# Mutations in a minibinder against immunity protein CdiI

The target was the immunity protein CdiI from Burkholderiales, possibly a single domain of it.

Target sequence: MKLTPEAAIEVCERAAKRGLLVSRIEGGIWRNPGFEARIDCIWDGAEPPLDAKAAHENNLIAIEFIRSEFPEHDTFIITMLPITGRA

Starting binder, 94 residues: NRLRELRERYYRNMDLVRRIAVRLARSRRSRREIERAVRRMERALERVMRRGDDNSERVERELDNISRDLFRSLGIDNIDVSISGNSVYFRRIQ

Predicted complex (target, then binder):
């Protein structure tokens, strides 16, 4: 799911309370009607299992990544996993 | 060295292609079909990489072909894929 920076940050902020860990962000530039994905705009998060505090800290770092990439990179795909590692 | 850096870039480009192809195919192809298509892509990529070609434009054209073959094998016919430098372009075809 491709997200604007604002939407991507919102997803990351809410994730830990929902038992979710941001495990990867893939970003780039929206080029309607397409997407320029950039290999220099990829972030890998921590791996589960984690406690809620560590997951929250991980998700704050994900937010920092998104903010640091904007405005050069304006579109993001976020992958999330349960903090327990159990689907 | 430059050839090692180019190889790393090419592998990163193709990992991004693979991830997006799988993400798009998941709702319409079985896990076995996806795994088979990915293995074919990986074999094709290995053949290209073993040549040691230092002309990045020529290698990128081969990566384009591999990427397009992957997308087609997964039934993704409405997206064109091309690779240049640090970028992978996904463009919807009308």
């Amino acid at each position: 799911m491709k997200l604007t920076p604002e939407a991507a940050i919102e997803v990351c902020e809410r994730a830990a309370k929902r038992g979710l860990l941001v495990s990867r962000i893939e970003g780039g530039i929206w080029r309607n009607p397409g997407f320029e994905a950039r290999i220099d705009c990829i972030w890998d998060g921590a791996e589960p299992p984690l406690d809620a505090k560590a997951a929250h800290e991980n998700n704050l770092i994900a937010i920092e990544f998104i903010r640091s990439e904007f405005p050069e990179h304006d579109t993001f795909i976020i992958t999330m996993l349960p903090i327990t590692g159990r689907a | 060295n430059r050839l090692r850096e180019l190889r790393e870039r090419y592998y990163r480009n193709m990992d991004l292609v693979r991830r997006i192809a799988v993400r798009l195919a998941r709702s319409r192809r079985s896990r076995r079909e996806i795994e088979r298509a990915v293995r074919r892509m990986e074999r094709a990529l290995e053949r290209v990489m073993r040549r040691g070609d230092d002309n990045s434009e020529r290698v990128e054209r081969e990566l384009d072909n591999i990427s397009r073959d992957l997308f087609r094998s997964l039934g993704i016919d409405n997206i064109d894929v091309s690779i240049s430098g640090n970028s992978v372009y996904f463009r919807r075809i009308q």

The site lay mostly on target strands, with charged Arg24 and Glu26 alongside nonpolar Ala37 and Ile77. The binder's first helix rested on this surface, while its second strand and the preceding loop made backbone hydrogen bonds to target Pro33, Phe35, Ala37 and Ile39. All structures and binding effects here were computed, not measured.

## Step 1: p.Arg23Leu and p.Arg92Ile

Scored the p.Arg23Leu, p.Arg92Ile variant; predicted verdict strongly detrimental. Binder Arg23 had rested against target Ile77, and binder Arg92 had bonded through its backbone to target Pro33. The variant could not be placed reliably, and neither mutation could be blamed alone. The start remained the running best.

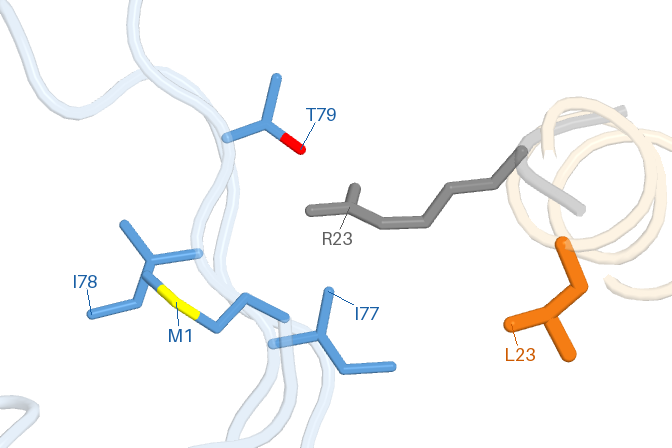
Binder p.Arg23Leu overlaid on the earlier pose, with the old side chain gray, the new one orange and target residues, including Ile77 and Thr79, blue. The close-ups each come from a single predicted structure, whose polar contacts are dashed; the text goes by what most predictions agree on, which may be fewer bonds.

## Step 2: p.Arg23Ser, p.Asp64Glu and p.Tyr89Phe

The binder bearing p.Arg23Ser, p.Asp64Glu and p.Tyr89Phe was predicted to stick better and became the running best. Small Ser23 gave up target Ile77 and only grazed Arg24 and Thr79. Binder Phe89, lacking a hydroxyl, lost a hydrogen bond to target Glu36 but still lay against it. Position 64, in the binder's third helix, had no lasting target contact before or after. Credit could not be divided.

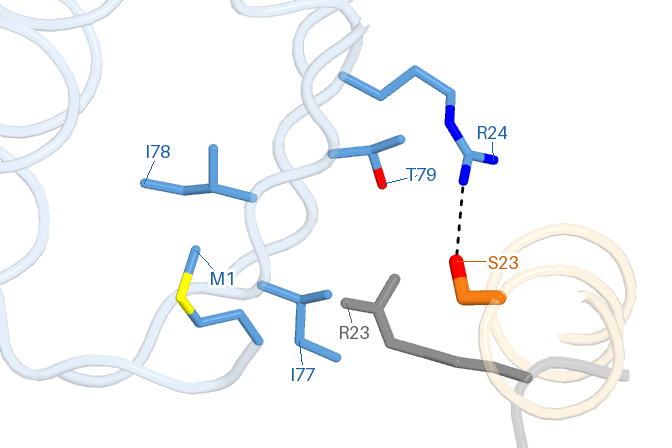
Binder p.Arg23Ser with target Arg24, Ile77 and Thr79.

## Step 3: p.Ser23Arg

According to the model, p.Ser23Arg likely diminished binding, so it was dropped. Arginine regained target Ile77 and hydrogen-bonded to Thr79, but binder Arg19 lost its contact with target Glu26 and salt bridge to Asp44, settling against target Arg24. That crowding of positive charges may have outweighed the gains in this background.

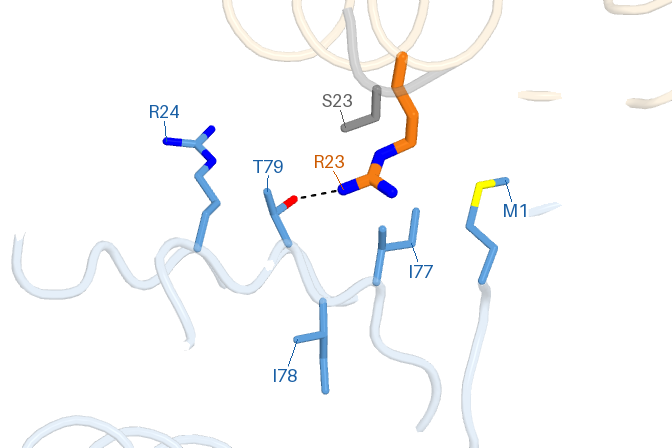
Binder p.Ser23Arg with target Arg24, Ile77 and Thr79.

## Step 4: p.Arg12Leu

There was reason to expect that p.Arg12Leu made binding neither stronger nor weaker. Leucine lost arginine's hydrogen bond to the backbone of target Ile39 but still leaned on that residue, suggesting that nonpolar contact sufficed at this helix position. The running best kept Arg12.

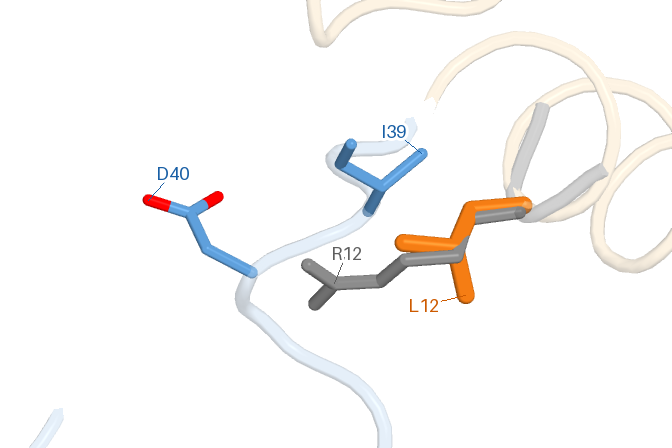
Binder p.Arg12Leu with target Ile39 and Asp40.

## Step 5: p.Ser23Arg and p.Phe89Tyr

Scored the p.Ser23Arg, p.Phe89Tyr variant; predicted verdict inconsequential, and neither was kept. Binder Arg23 repeated its step 3 contacts. Tyr89 hydrogen-bonded to the backbone of target Arg31 and spread over Gly34, Phe35 and Glu36, apparently offsetting the arginine's cost. This variant differed from the start only by Glu64, hinting at a benefit from that residue which contacts did not explain.

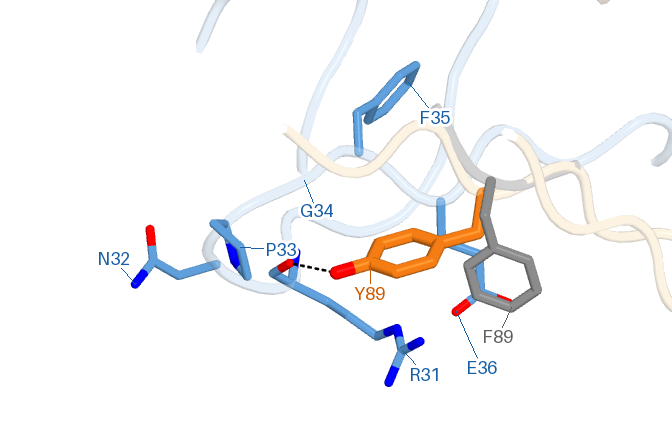
Binder p.Phe89Tyr with target Arg31 through Glu36.

## Step 6: p.Asn86Asp

The binder bearing p.Asn86Asp was predicted to stick far worse than the running best and was discarded. Its loop residue Asn86 had touched target Ile39 and shared a backbone hydrogen bond with it; aspartate left no dependable binding arrangement. Since the two side chains are similar in shape, the negative charge was the likely problem, perhaps through repulsion from target Asp40.

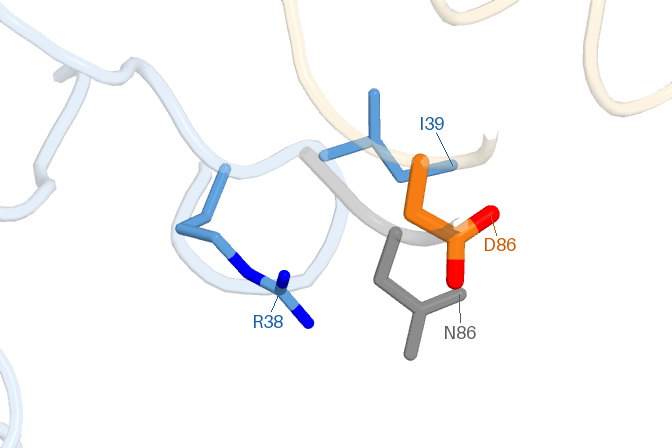
Binder p.Asn86Asp with target Arg38 and Ile39.

## Step 7: p.Arg92Gln

From what the model said, p.Arg92Gln likely had no effect on binding, and it was not retained. Arginine had only brushed target Pro33, whereas glutamine made a backbone hydrogen bond to it. Such a bond requires no particular side chain and seemed to add little here.

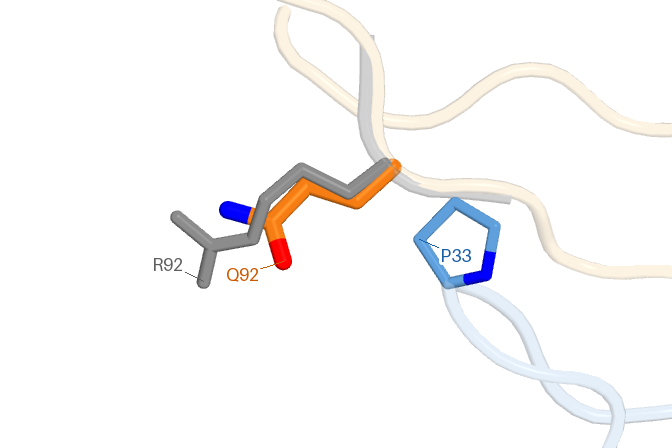
Binder p.Arg92Gln with target Pro33.

## Step 8: p.Ile20Met and p.Phe89Tyr

There was reason to expect that p.Ile20Met with p.Phe89Tyr made binding stronger, and this became the running best. Binder Ile20 had pressed on target Glu26; flexible methionine instead skimmed target Lys2, Phe35 and Ile77. Binder Tyr89 again bonded to the backbone of target Arg31 and broadened its contact, while binder Asp15 regained a salt bridge to target Arg24. Either mutation could have contributed.

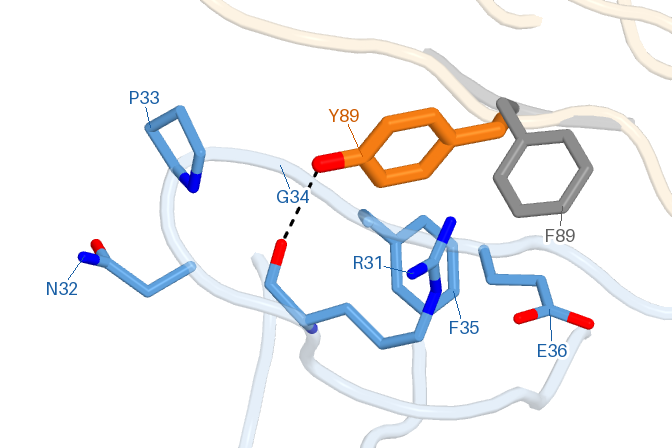
Binder p.Phe89Tyr with target Arg31, Gly34, Phe35 and Glu36.

## Step 9: p.Arg19Met, p.Asn86Glu and p.Phe90His

Scored the p.Arg19Met, p.Asn86Glu, p.Phe90His variant; predicted verdict strongly detrimental, and all were dropped. No trustworthy complex emerged. Methionine could not replace Arg19's salt bridge to target Glu26, and histidine put a more polar ring where Phe90 had covered target Ala37. Glutamate also made binder position 86 acidic again. Any of these might have caused the loss.

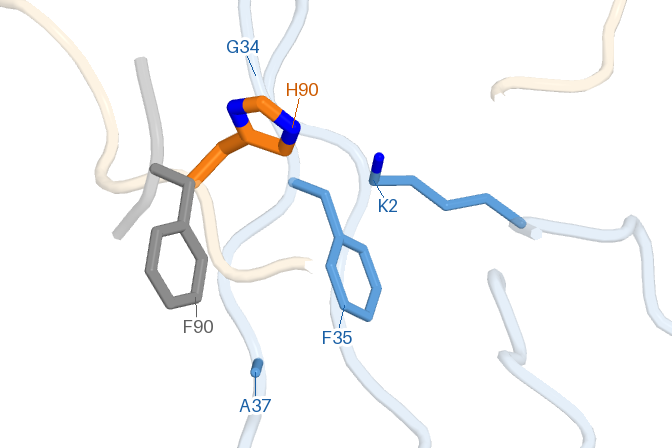
Binder p.Phe90His with target Lys2, Phe35 and Ala37.

## Step 10: p.Arg92Met

The binder bearing p.Arg92Met was expected to stick worse than the running best, so Arg92 stayed. Methionine preserved the backbone hydrogen bond to target Pro33 and added packing against it. The contacts did not explain the decline.

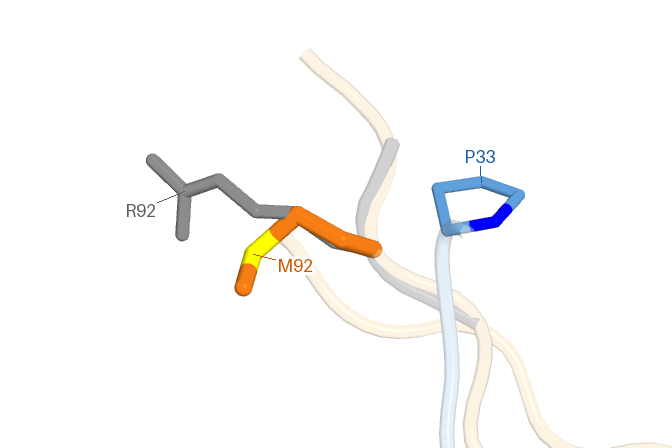
Binder p.Arg92Met with target Pro33.

## Step 11: p.Arg12Lys, p.Leu16Met and p.Tyr89Phe

In the model, p.Arg12Lys, p.Leu16Met and p.Tyr89Phe together likely diminished binding greatly, and none was kept. Lys12 lost the hydrogen bond to target Ile39's backbone, Met16 lost contact with target Glu26, and Phe89 lost the hydrogen bond to target Arg31's backbone. Most packing survived, so the missing polar bonds may have mattered, though the effects could not be separated.

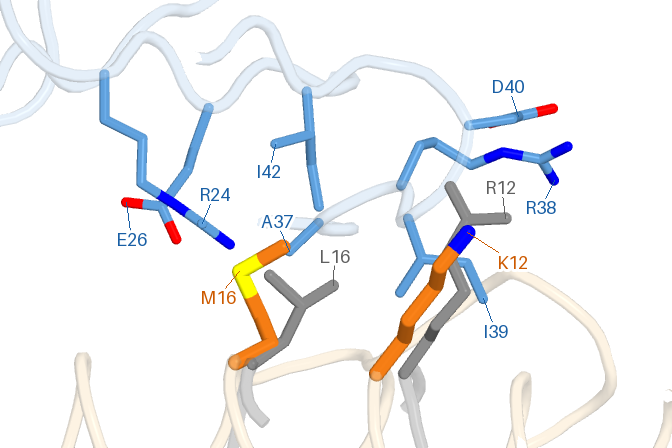
Binder p.Leu16Met and p.Arg12Lys with target Glu26, Ala37, Ile39 and Ile42.

## Step 12: p.Tyr89Lys

There was reason to expect that p.Tyr89Lys made binding much weaker, and it was set aside. Tyrosine had lain across target Arg31 and Gly34 through Glu36; with lysine, the binder's placement became uncertain. A flexible, charged chain probably could not replace the flat ring.

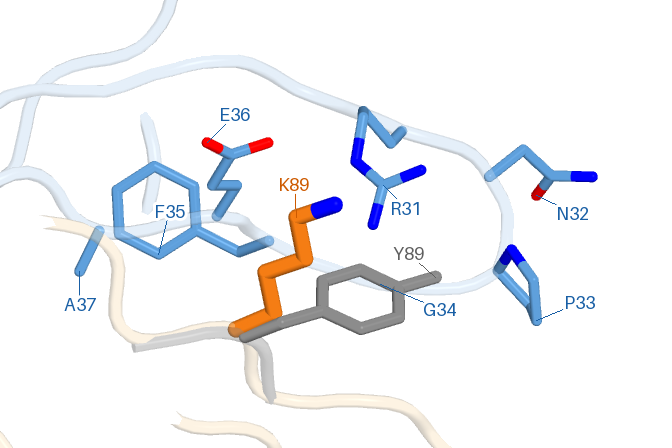
Binder p.Tyr89Lys overlaid on the earlier pose, with target Arg31 through Ala37.

## Step 13: p.Arg19Tyr and p.Val88Trp

Scored the p.Arg19Tyr, p.Val88Trp variant; predicted verdict strongly detrimental, leaving the running best unchanged. The model found no convincing fit. Tyrosine removed the charge that had paired with target Glu26, while bulky tryptophan may have disturbed Val88's backbone pairing with target Ala37. Either could have been responsible.

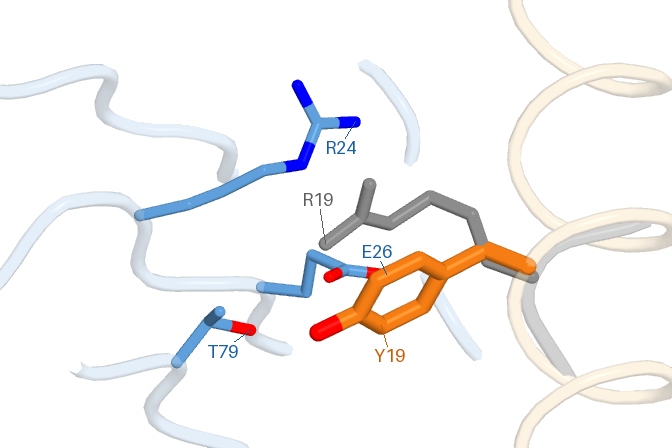
Binder p.Arg19Tyr overlaid on the earlier pose, with target Arg24, Glu26 and Thr79.

## Step 14: p.Arg12Trp and p.Arg19Lys

The binder bearing p.Arg12Trp and p.Arg19Lys was predicted to stick far worse and was discarded. Its interface could not be resolved with confidence. Tryptophan may have crowded target Ile39, or lysine, though still positive, may have failed to span target Glu26 and Thr79 as arginine had.

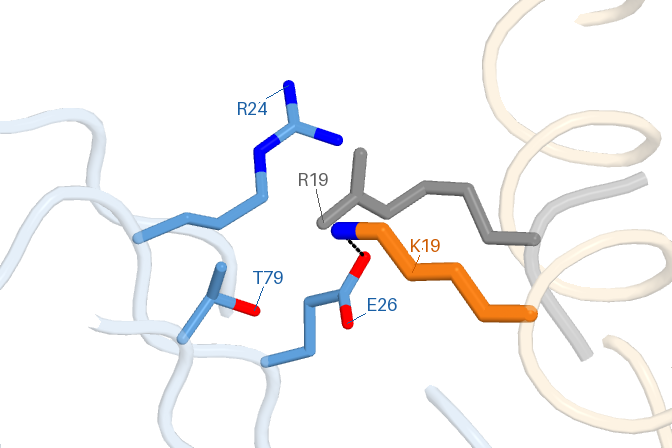
Binder p.Arg19Lys with target Arg24, Glu26 and Thr79.

## Step 15: p.Asn86Leu

The model indicated that p.Asn86Leu likely had no effect on binding, so Asn86 stayed. Leucine kept both the backbone bond and the packing with target Ile39, and also reached Asp40. Tolerance of this neutral residue supported charge as the problem in step 6.

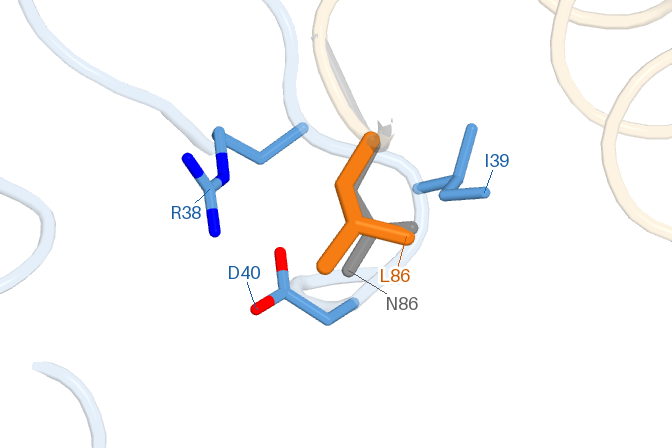
Binder p.Asn86Leu with target Arg38, Ile39 and Asp40.

## Step 16: p.Val88Thr

There was reason to expect that p.Val88Thr left binding about as strong, and it was not carried forward. The backbone hydrogen bond to target Ala37 persisted, plausibly because threonine shares valine's compact, branched shape, which suits strands.

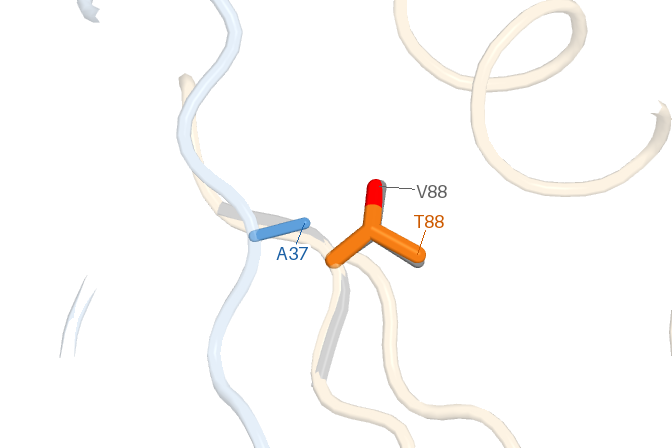
Binder p.Val88Thr with target Ala37.

## Step 17: p.Val88Lys

Scored the p.Val88Lys variant; predicted verdict strongly detrimental, so Val88 stayed. Valine had paired with target Ala37, but lysine yielded no reliable complex. Its length, or its charge near target Arg38, may have disrupted the strand pairing.

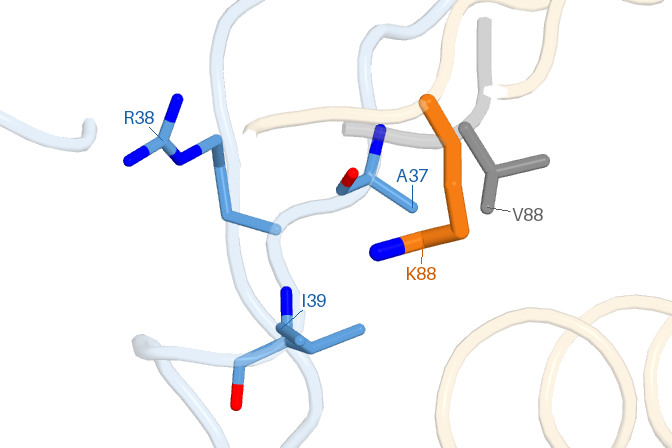
Binder p.Val88Lys overlaid on the earlier pose, with target Ala37, Arg38 and Ile39.

## Step 18: p.Ser23Arg

The binder bearing p.Ser23Arg was predicted to stick better than the running best and replaced it. Serine had made no lasting contact. Arginine lay against target Ile77 and formed a salt bridge to Glu26, taking over from binder Arg19. Arg23 had not made this bridge in steps 3 and 5, so replacing binder Ile20 with methionine may have opened access to the glutamate.

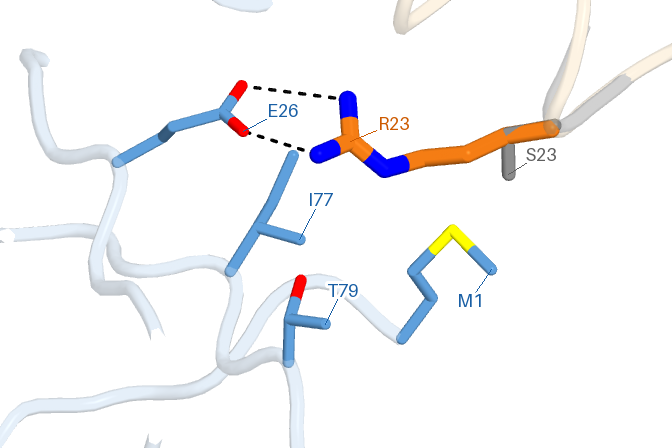
Binder p.Ser23Arg with target Glu26, Ile77 and Thr79.

## The resulting design: p.Ile20Met and p.Asp64Glu

The overall best came from step 18: NRLRELRERYYRNMDLVRRMAVRLARSRRSRREIERAVRRMERALERVMRRGDDNSERVERELENISRDLFRSLGIDNIDVSISGNSVYFRRIQ

It was predicted to bind far better than the start, although positions 23 and 89 had reverted and only Met20 and Glu64 were new. Met20 alone separated it from the step 5 variant, supporting a benefit from methionine in this background.

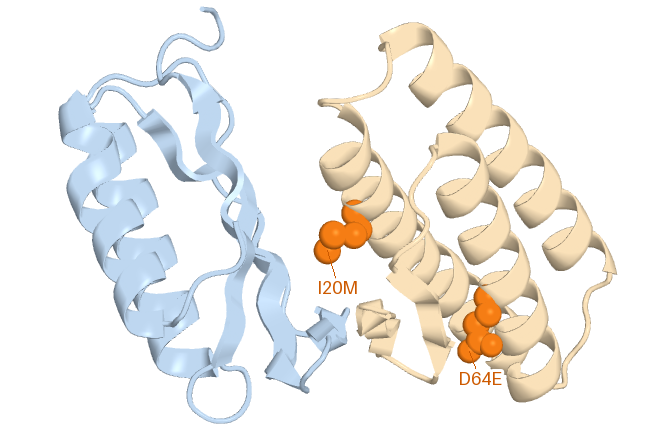
The final complex, with the target pale blue, the binder pale orange and the p.Ile20Met and p.Asp64Glu side chains as orange spheres.

## What the target wants from a binder

The predictions favored a binder strand and loop paired with the target backbone from Pro33 to Ile39. That segment did best with a neutral residue at 86, compact valine or threonine at 88, and an aromatic ring at 89, preferably tyrosine. Binder Ser87 and Phe90 also carried contacts but were never varied alone.

On the binder helix, the favored design placed arginine at 12 against target Ile39, where leucine was also tolerated, Leu16 over target Ala37 and Ile42, and Asp15 opposite target Arg24. It retained Arg19, and Arg23 helped only alongside Met20, when it reached target Glu26.

The predictions disfavored an acid at binder position 86, lysine at 88 or 89, and methionine at 92. Tryptophan at 12 or 88 and replacements of Arg19 also fared poorly, though only ever tested in combinations.